The target is a DUF371 domain-containing protein from the Natrialbaceae, a family of salt-loving archaea. Its binding site is a patch of strands and surrounding loops, where many acidic side chains mix with arginines and a few hydrophobic residues.

Target sequence: MEEVIQARGHEHVSADHASTFEVTTDDYLTPAGDCILAIEADRSPADFDPGFVAACQNADATITVTIEADGYTESVSGHGHPDLELTNERSAVGRTSDYVDDRTIMVGAEFAAEGFDRDLVDALADGAEATVTIRVE

The starting design is a helical minibinder of 76 residues: MSELLRLIREAINIVAIPLDGVTYAIREFERFVHNAKDPNSEEVRIAKEIIERLIKIKKKVTAFHKFLVEQEKALQ

The predicted pose of the binder on its target:
């Protein structure tokens, strides 16, 4: 099952955060938002299909986030969690920890923002359009 | 696995929580400043000072998290 978000980069994308990565509907980004890979997302977790949400609410589910921009791509995997809400209207957050809030789409992520391919990050820092795909299996 | 390695792994997981929390707090206060009607208001001044202090906290937590990860690698 998949959910797709269209978004874009921003000149302040750095992807330096050690424990999370994020895609947000916000229309701005400051250097302090070092977890954020893409802004102006057209959808948030609150927009996801109930069947997709139910599939994510399982610790045995594998969740994979793929970000593509300007011909570069990166994927990161983690797991679902029974306490995932997927109700946030602003941001989707992947975490290397097992912490859950209403933004969380994945726990136990193999890496956070700092682990994303630097060619992809550079494209996002140039403002490239981004496609974010969240798969649960 | 050694007890030290196990404790370091537990600490990495624990420290990741405030690292995210302080990042999220910075973003919430930045959202307040971004949406403020009067950028010169006392409320905006207060929010900016909170942001500055949170950034300092984030730097320390980030450095500690990185240190723990480096120790984990060294002991594996």
């Amino acid at each position: 099952m998949e959910e797709v978000i269209q978004a874009r980069g921003h000149e302040h994308v750095s992807a330096d955060h050690a424990s999370t990565f994020e895609v947000t509907t916000d229309d701005y980004l400051t250097p302090a938002g070092d977890c954020i890979l893409a802004i102006e997302a057209d959808r948030s977790p609150a927009d996801f299909d109930p069947g997709f949400v139910a599939a994510c609410q399982n610790a045995d589910a594998t969740i994979t986030v793929t970000i593509e921009a300007d011909g570069y791509t990166e994927s990161v995997s983690g797991h679902g969690h029974p306490d995932l809400e997927l109700t946030n209207e602003r941001s989707a957050v992947g975490r290397t920890s097992d912490y859950v809030d209403d933004r969380t789409i994945m726990v136990g992520a193999e890496f956070a923002a700092e682990g994303f391919d630097r060619d992809l990050v550079d494209a996002l820092a140039d403002g490239a359009e981004a496609t974010v795909t969240i798969r649960v299996e | 696995m050694s007890e030290l390695l196990r404790l370091i792994r537990e600490a990495i997981n624990i420290v990741a929580i405030p690292l995210d929390g302080v990042t999220y707090a910075i973003r919430e206060f930045e959202r307040f400043v971004h949406n403020a009607k009067d950028p010169n208001s006392e409320e905006v001044r207060i929010a900016k000072e909170i942001i500055e202090r949170l950034i300092k906290i984030k730097k320390k937590v980030t450095a500690f998290h990185k240190f723990l990860v480096e120790q984990e690698k060294a002991l594996q």

The binder's first helix lies across the site, with some support from the second. All structures and binding effects described here are computed, and none has been measured. Each mutant is made from, and compared with, the best design so far.

The first mutant combines Asn13Lys, Ala16Tyr and Arg31Lys, and predicted binding stays about the same. Lys31 loses the arginine's salt bridge to target Asp26, while Tyr16 settles against target Ala18 and Ser19. The gain may offset the loss, or neither may matter much.

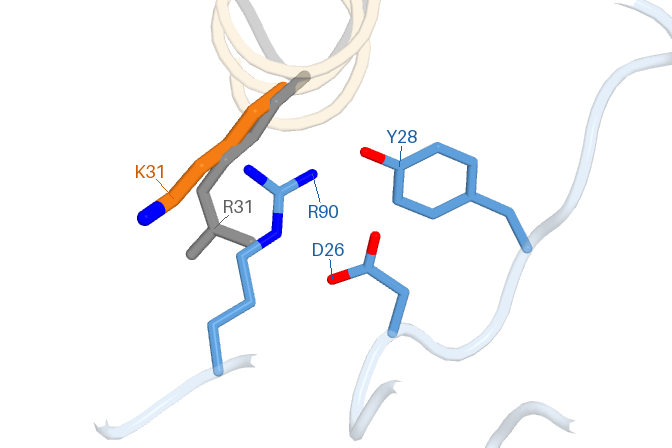
Arg31Lys, with the old side chain in gray, the new one in orange, and target Asp26, Tyr28 and Arg90 in blue. These views use one predicted model apiece and draw its polar contacts as dashes; some don't hold up in repeat predictions, and the text doesn't count them.

Glu30Asn alone makes little difference in silico. Asparagine keeps the hydrogen bond to target Thr30, suggesting that this contact needs no negative charge.

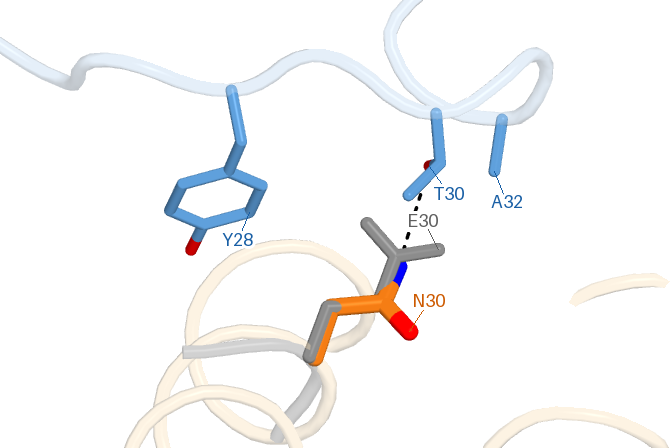
Glu30Asn beside target Tyr28, Thr30 and Ala32.

With Tyr24Leu, Glu30Arg and His34Tyr, the binder is less likely to bind, by the model. The original residues rest against target Arg103, Thr30 and Tyr28, respectively. The mutant cannot be placed reliably, so its contacts offer no explanation.

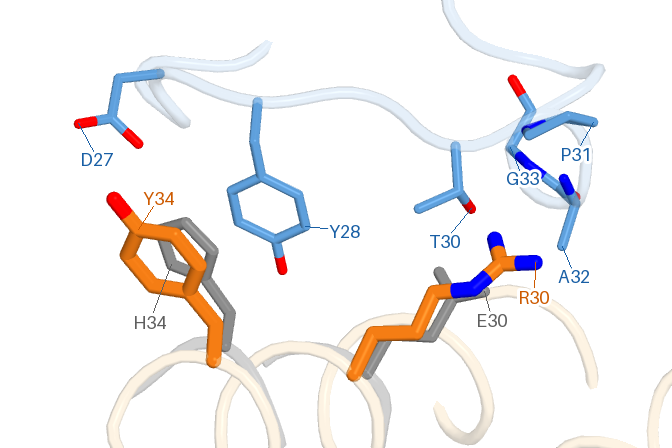
Glu30Arg and His34Tyr laid onto the earlier design's pose, near target Tyr28, Thr30 and Ala32.

Asn13Pro, Ile17Leu and Leu19Tyr leave the modelled interface about as good as before. Leu17 rests on target Tyr99 as isoleucine does. Tyr19 keeps the contact with target His17 and extends to Ala18 and Ser19, but the wider contact brings no net gain in this combination.

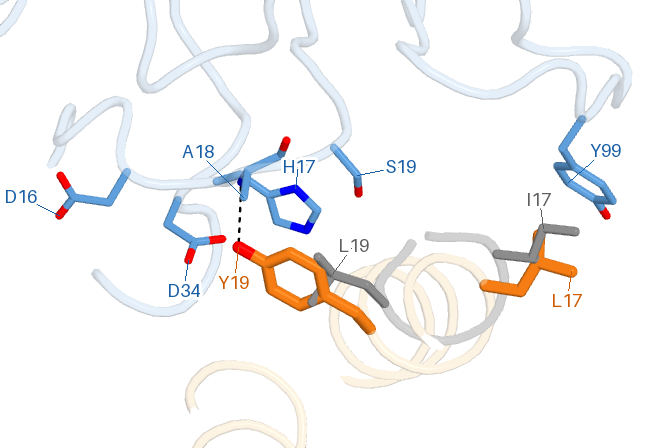
Leu19Tyr and Ile17Leu with target His17, Ala18, Ser19 and Tyr99.

Asp20Trp, Glu28Trp and His34Phe together are predicted to weaken binding. They remove the salt bridges from binder Asp20 to target Arg95 and Arg103, and from binder Glu28 to target Arg90. Losing these without a well-fitting substitute could be responsible, but the mutant's position on the target is uncertain.

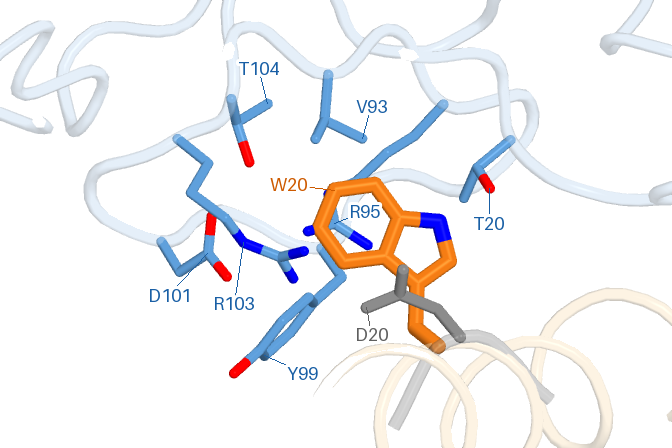
Asp20Trp laid onto the earlier design's pose, near target Thr20, Arg95 and Arg103.

Arg27Met on its own is predicted to strengthen binding greatly. The arginine forms salt bridges with target Glu22 and Asp26, but also sits near the positive charge of target Arg90. Methionine gives up those bridges and nestles against target Gly33, Cys35 and Ile36, while binder Ala16 gains a backbone hydrogen bond to target Ser19. A smaller, uncharged side chain probably fits this spot more easily and avoids the repulsion. This mutant becomes the best design so far.

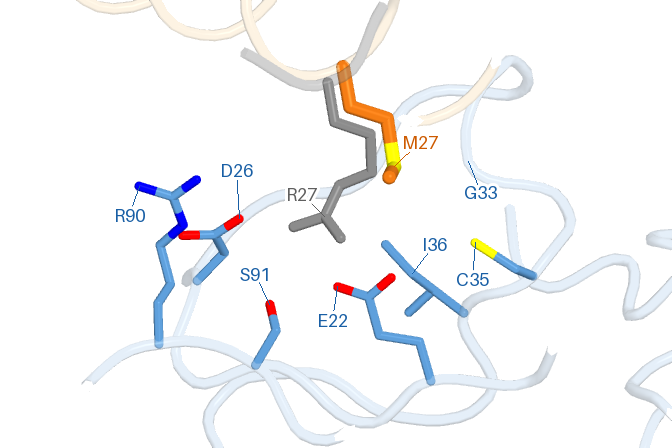
Arg27Met among target Glu22, Asp26, Gly33, Cys35, Ile36 and Arg90.

With Ala16Thr, Asp20His and His65Met, the modelled interface deteriorates sharply. Before the change, Ala16 bonds to target Ser19, Asp20 pairs with two target arginines, and His65 on the second helix only grazes target Ala18. Histidine cannot supply the aspartate's negative charge, but no dependable binding arrangement emerges, so the cause remains open.

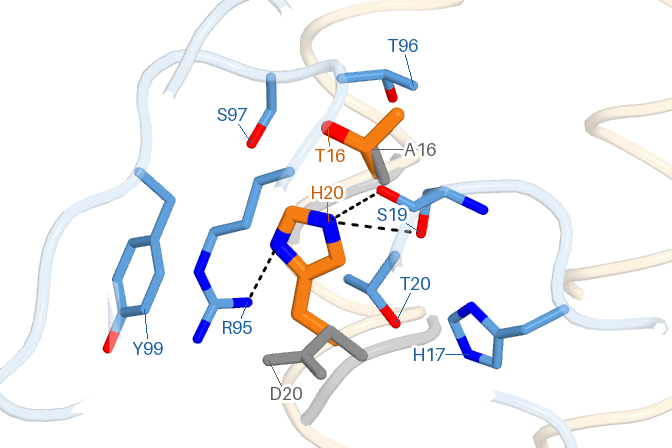
Asp20His and Ala16Thr near target Ser19, Thr20, Arg95 and Ser97.

The mutant carrying Asn13Ser, Arg31Lys and His65Asn underperforms by a wide margin in silico. In the best design so far, Asn13 lies against target Ser97 and hydrogen-bonds to both the backbone and side chain of target Asp98. The shorter serine holds none of these contacts, and Lys31 again loses the bridge to target Asp26. Either loss could contribute, although the first mutant tolerates changes at both positions.

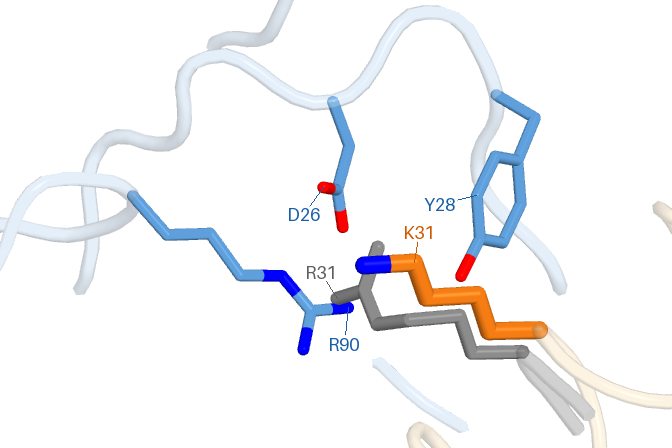
Arg31Lys beside target Asp26, Tyr28 and Arg90.

Thr23Ser, Glu30Trp and His34Tyr are predicted to destabilize the complex. Ser23 and Tyr34 preserve the contacts with target His17 and Tyr28, whereas Trp30 loses the hydrogen bond to target Thr30. Hydrogen bonds from binder Ala16 and Lys58 also disappear. The bulky tryptophan is a plausible cause, though it is not tested alone.

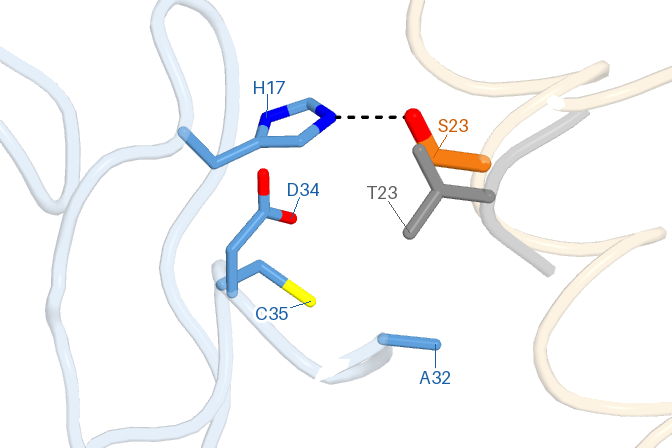
Thr23Ser with target His17, Ala32, Asp34 and Cys35.

Leu7Lys leaves predicted binding essentially unchanged. Neither side chain makes lasting contact with the target from this early position in the first helix, which probably explains why the new charge is tolerated.

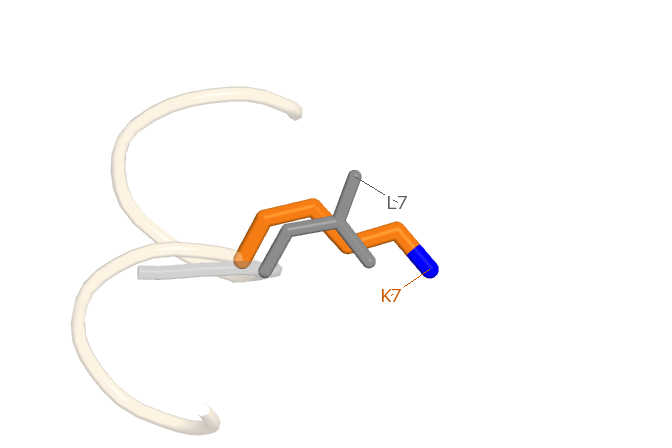
Leu7Lys, with no target residue close enough to be drawn.

With Ile8Thr, Pro18Ile and Asn35His, the modelled interface improves. Positions 8 and 18 have no stable target contact, and His35 only brushes target Tyr28, although binder Ile17 now reaches target Ser97. These contacts explain little. Proline tends to disrupt helices, so replacing it may steady the first helix, but no single replacement can be credited. All three are carried forward.

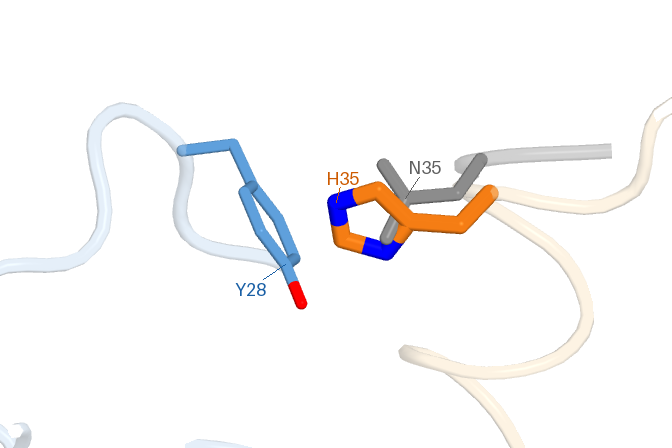
Asn35His beside target Tyr28.

Combining Asn13Arg, Ala16Ser and Met27Gln gives a binder about as likely to bind as before, by the model. Arg13 trades the asparagine's hydrogen bonds for a salt bridge with target Asp98. Gln27 exchanges methionine's packing for a hydrogen bond to target Glu22, hinting that position 27 need not be hydrophobic. The replacements are not kept.

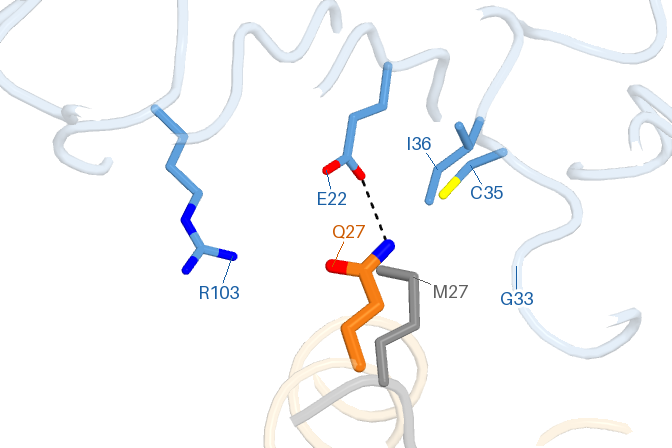
Met27Gln among target Glu22, Gly33, Cys35 and Ile36.

Ala16Arg, Ile17Trp and Asp20Thr are predicted to weaken binding severely. Arg16 loses the backbone hydrogen bond to target Ser19, and Trp17 loses hold of target Ser97 and Tyr99. Thr20 bonds to target Ser19 but gives up both salt bridges. Binder Asn13 also lets go of target Ser97 and Asp98, suggesting that this stretch of helix no longer sits snugly.

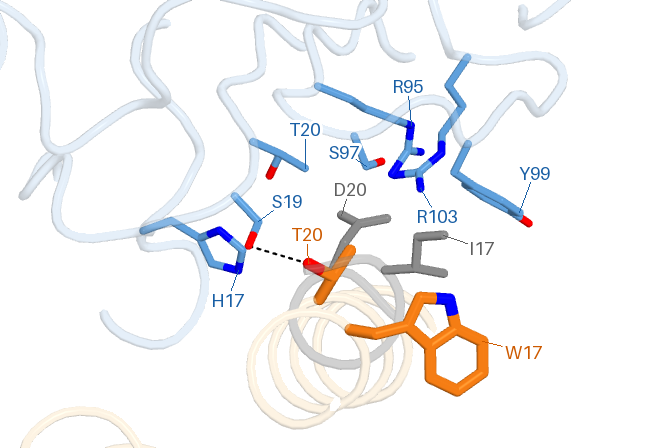
Asp20Thr and Ile17Trp near target Ser19, Arg95, Ser97, Tyr99 and Arg103.

The mutant with Ala16Val, Ile17Trp and Leu19Phe heavily underperforms in silico. Phe19 keeps leucine's contacts and Trp17 still meets target Tyr99, but position 16 loses its backbone hydrogen bond and binder Asn13 again separates from target Ser97 and Asp98. Both this mutant and the previous one enlarge positions 16 and 17, so crowding there may push the helix away from that loop.

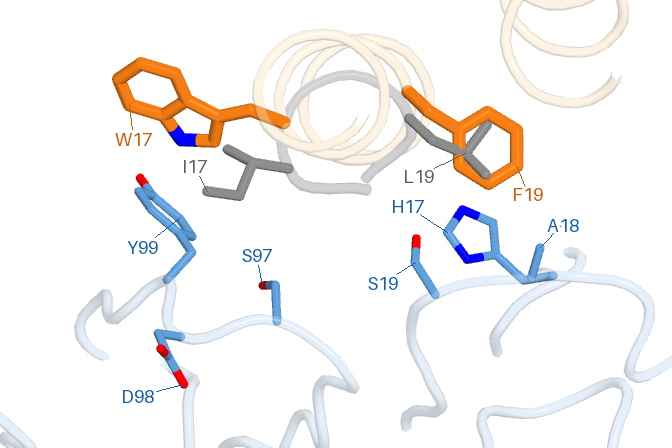
Leu19Phe and Ile17Trp with target His17, Ala18, Ser97, Asp98 and Tyr99.

Asn13Tyr alone is predicted to destabilize the complex greatly. Tyrosine still touches and hydrogen-bonds to target Asp98, but loses the bond to its backbone and the contact with target Ser97. Binder Ile17 slips off Ser97 too. The rigid ring probably cannot match asparagine's close fit to the loop, and unlike arginine it offers no salt bridge in return.

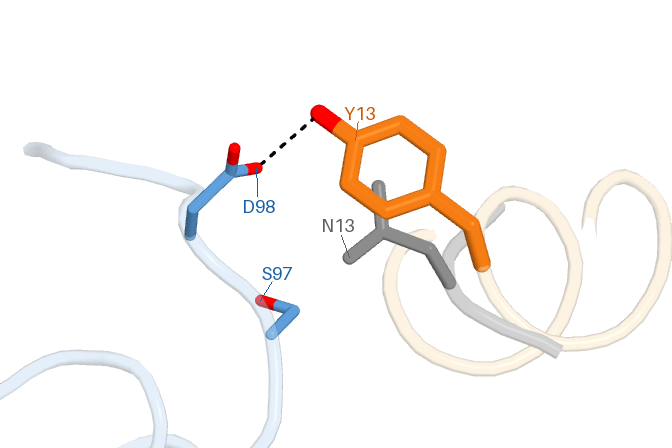
Asn13Tyr beside target Ser97 and Asp98.

The mutant combining Leu4Ile, Asp20Tyr and Lys60Glu outperforms the best design so far in silico. Tyr20 gives up the salt bridges to target Arg95 and Arg103, but lies against target His17, Thr20, Cys35, Val93 and Arg95 and hydrogen-bonds to target Glu22. A ring tipped with a hydroxyl may suit this partly polar surface better than the tryptophan, histidine or threonine tried earlier. Positions 4 and 60 make no lasting target contact, yet their contribution cannot be separated out. All three replacements are kept.

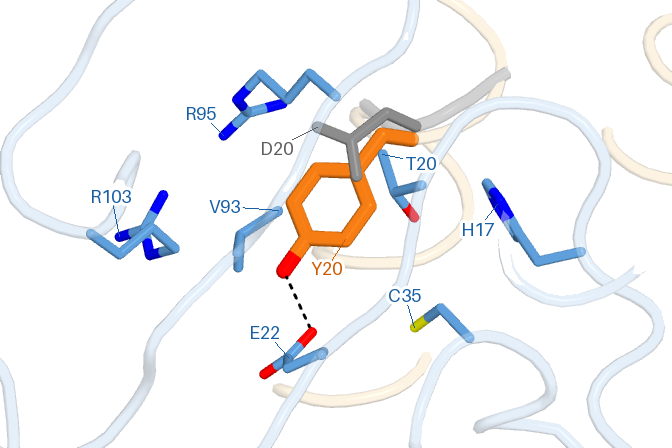
Asp20Tyr among target His17, Thr20, Glu22, Cys35, Val93, Arg95 and Arg103.

That last mutant is the best design overall. It carries Leu4Ile, Ile8Thr, Pro18Ile, Asp20Tyr, Arg27Met, Asn35His and Lys60Glu. Its interface is modelled with confidence, and it is far more likely to bind than the starting design, by the model.

Final sequence: MSEILRLTREAINIVAIILYGVTYAIMEFERFVHHAKDPNSEEVRIAKEIIERLIKIKKEVTAFHKFLVEQEKALQ

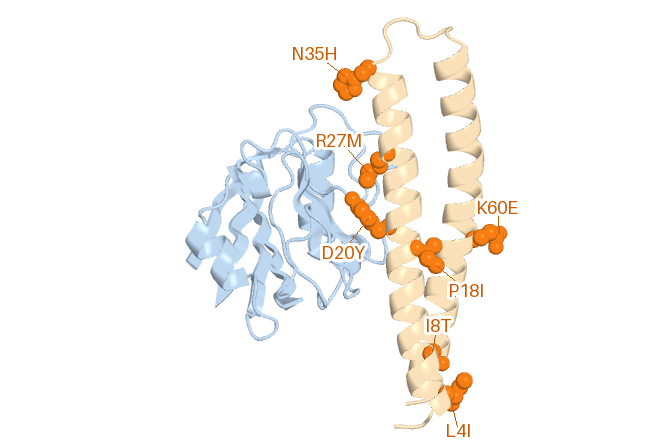
The whole final complex, with the target in pale blue, the binder in pale orange and the side chains that differ from the start as orange spheres.

Against this target, the predictions favor a helix with uncharged side chains at the center of its binding face: tyrosine at position 20, combining broad packing with a hydrogen bond to target Glu22, and methionine, or perhaps glutamine, at 27. Toward one end, they favor asparagine at 13 to bond with target Asp98, a small residue at 16 and an aliphatic one at 17, with binder Leu19 and Thr23 against target His17. Toward the other, the preferred design keeps a hydrogen-bonding partner for target Thr30 at position 30, Arg31 paired with target Asp26, and His34 on target Tyr28. Binder Tyr24 and Lys58 add support at target Arg103 and Asp34.

The predictions argue most clearly against arginine at 27 and tyrosine at 13. With less certainty, because the replacements come in groups, they also disfavor enlarging 16 and 17 together, placing tryptophan or arginine at 30, and removing the salt bridges at 20 without supplying good packing in their place.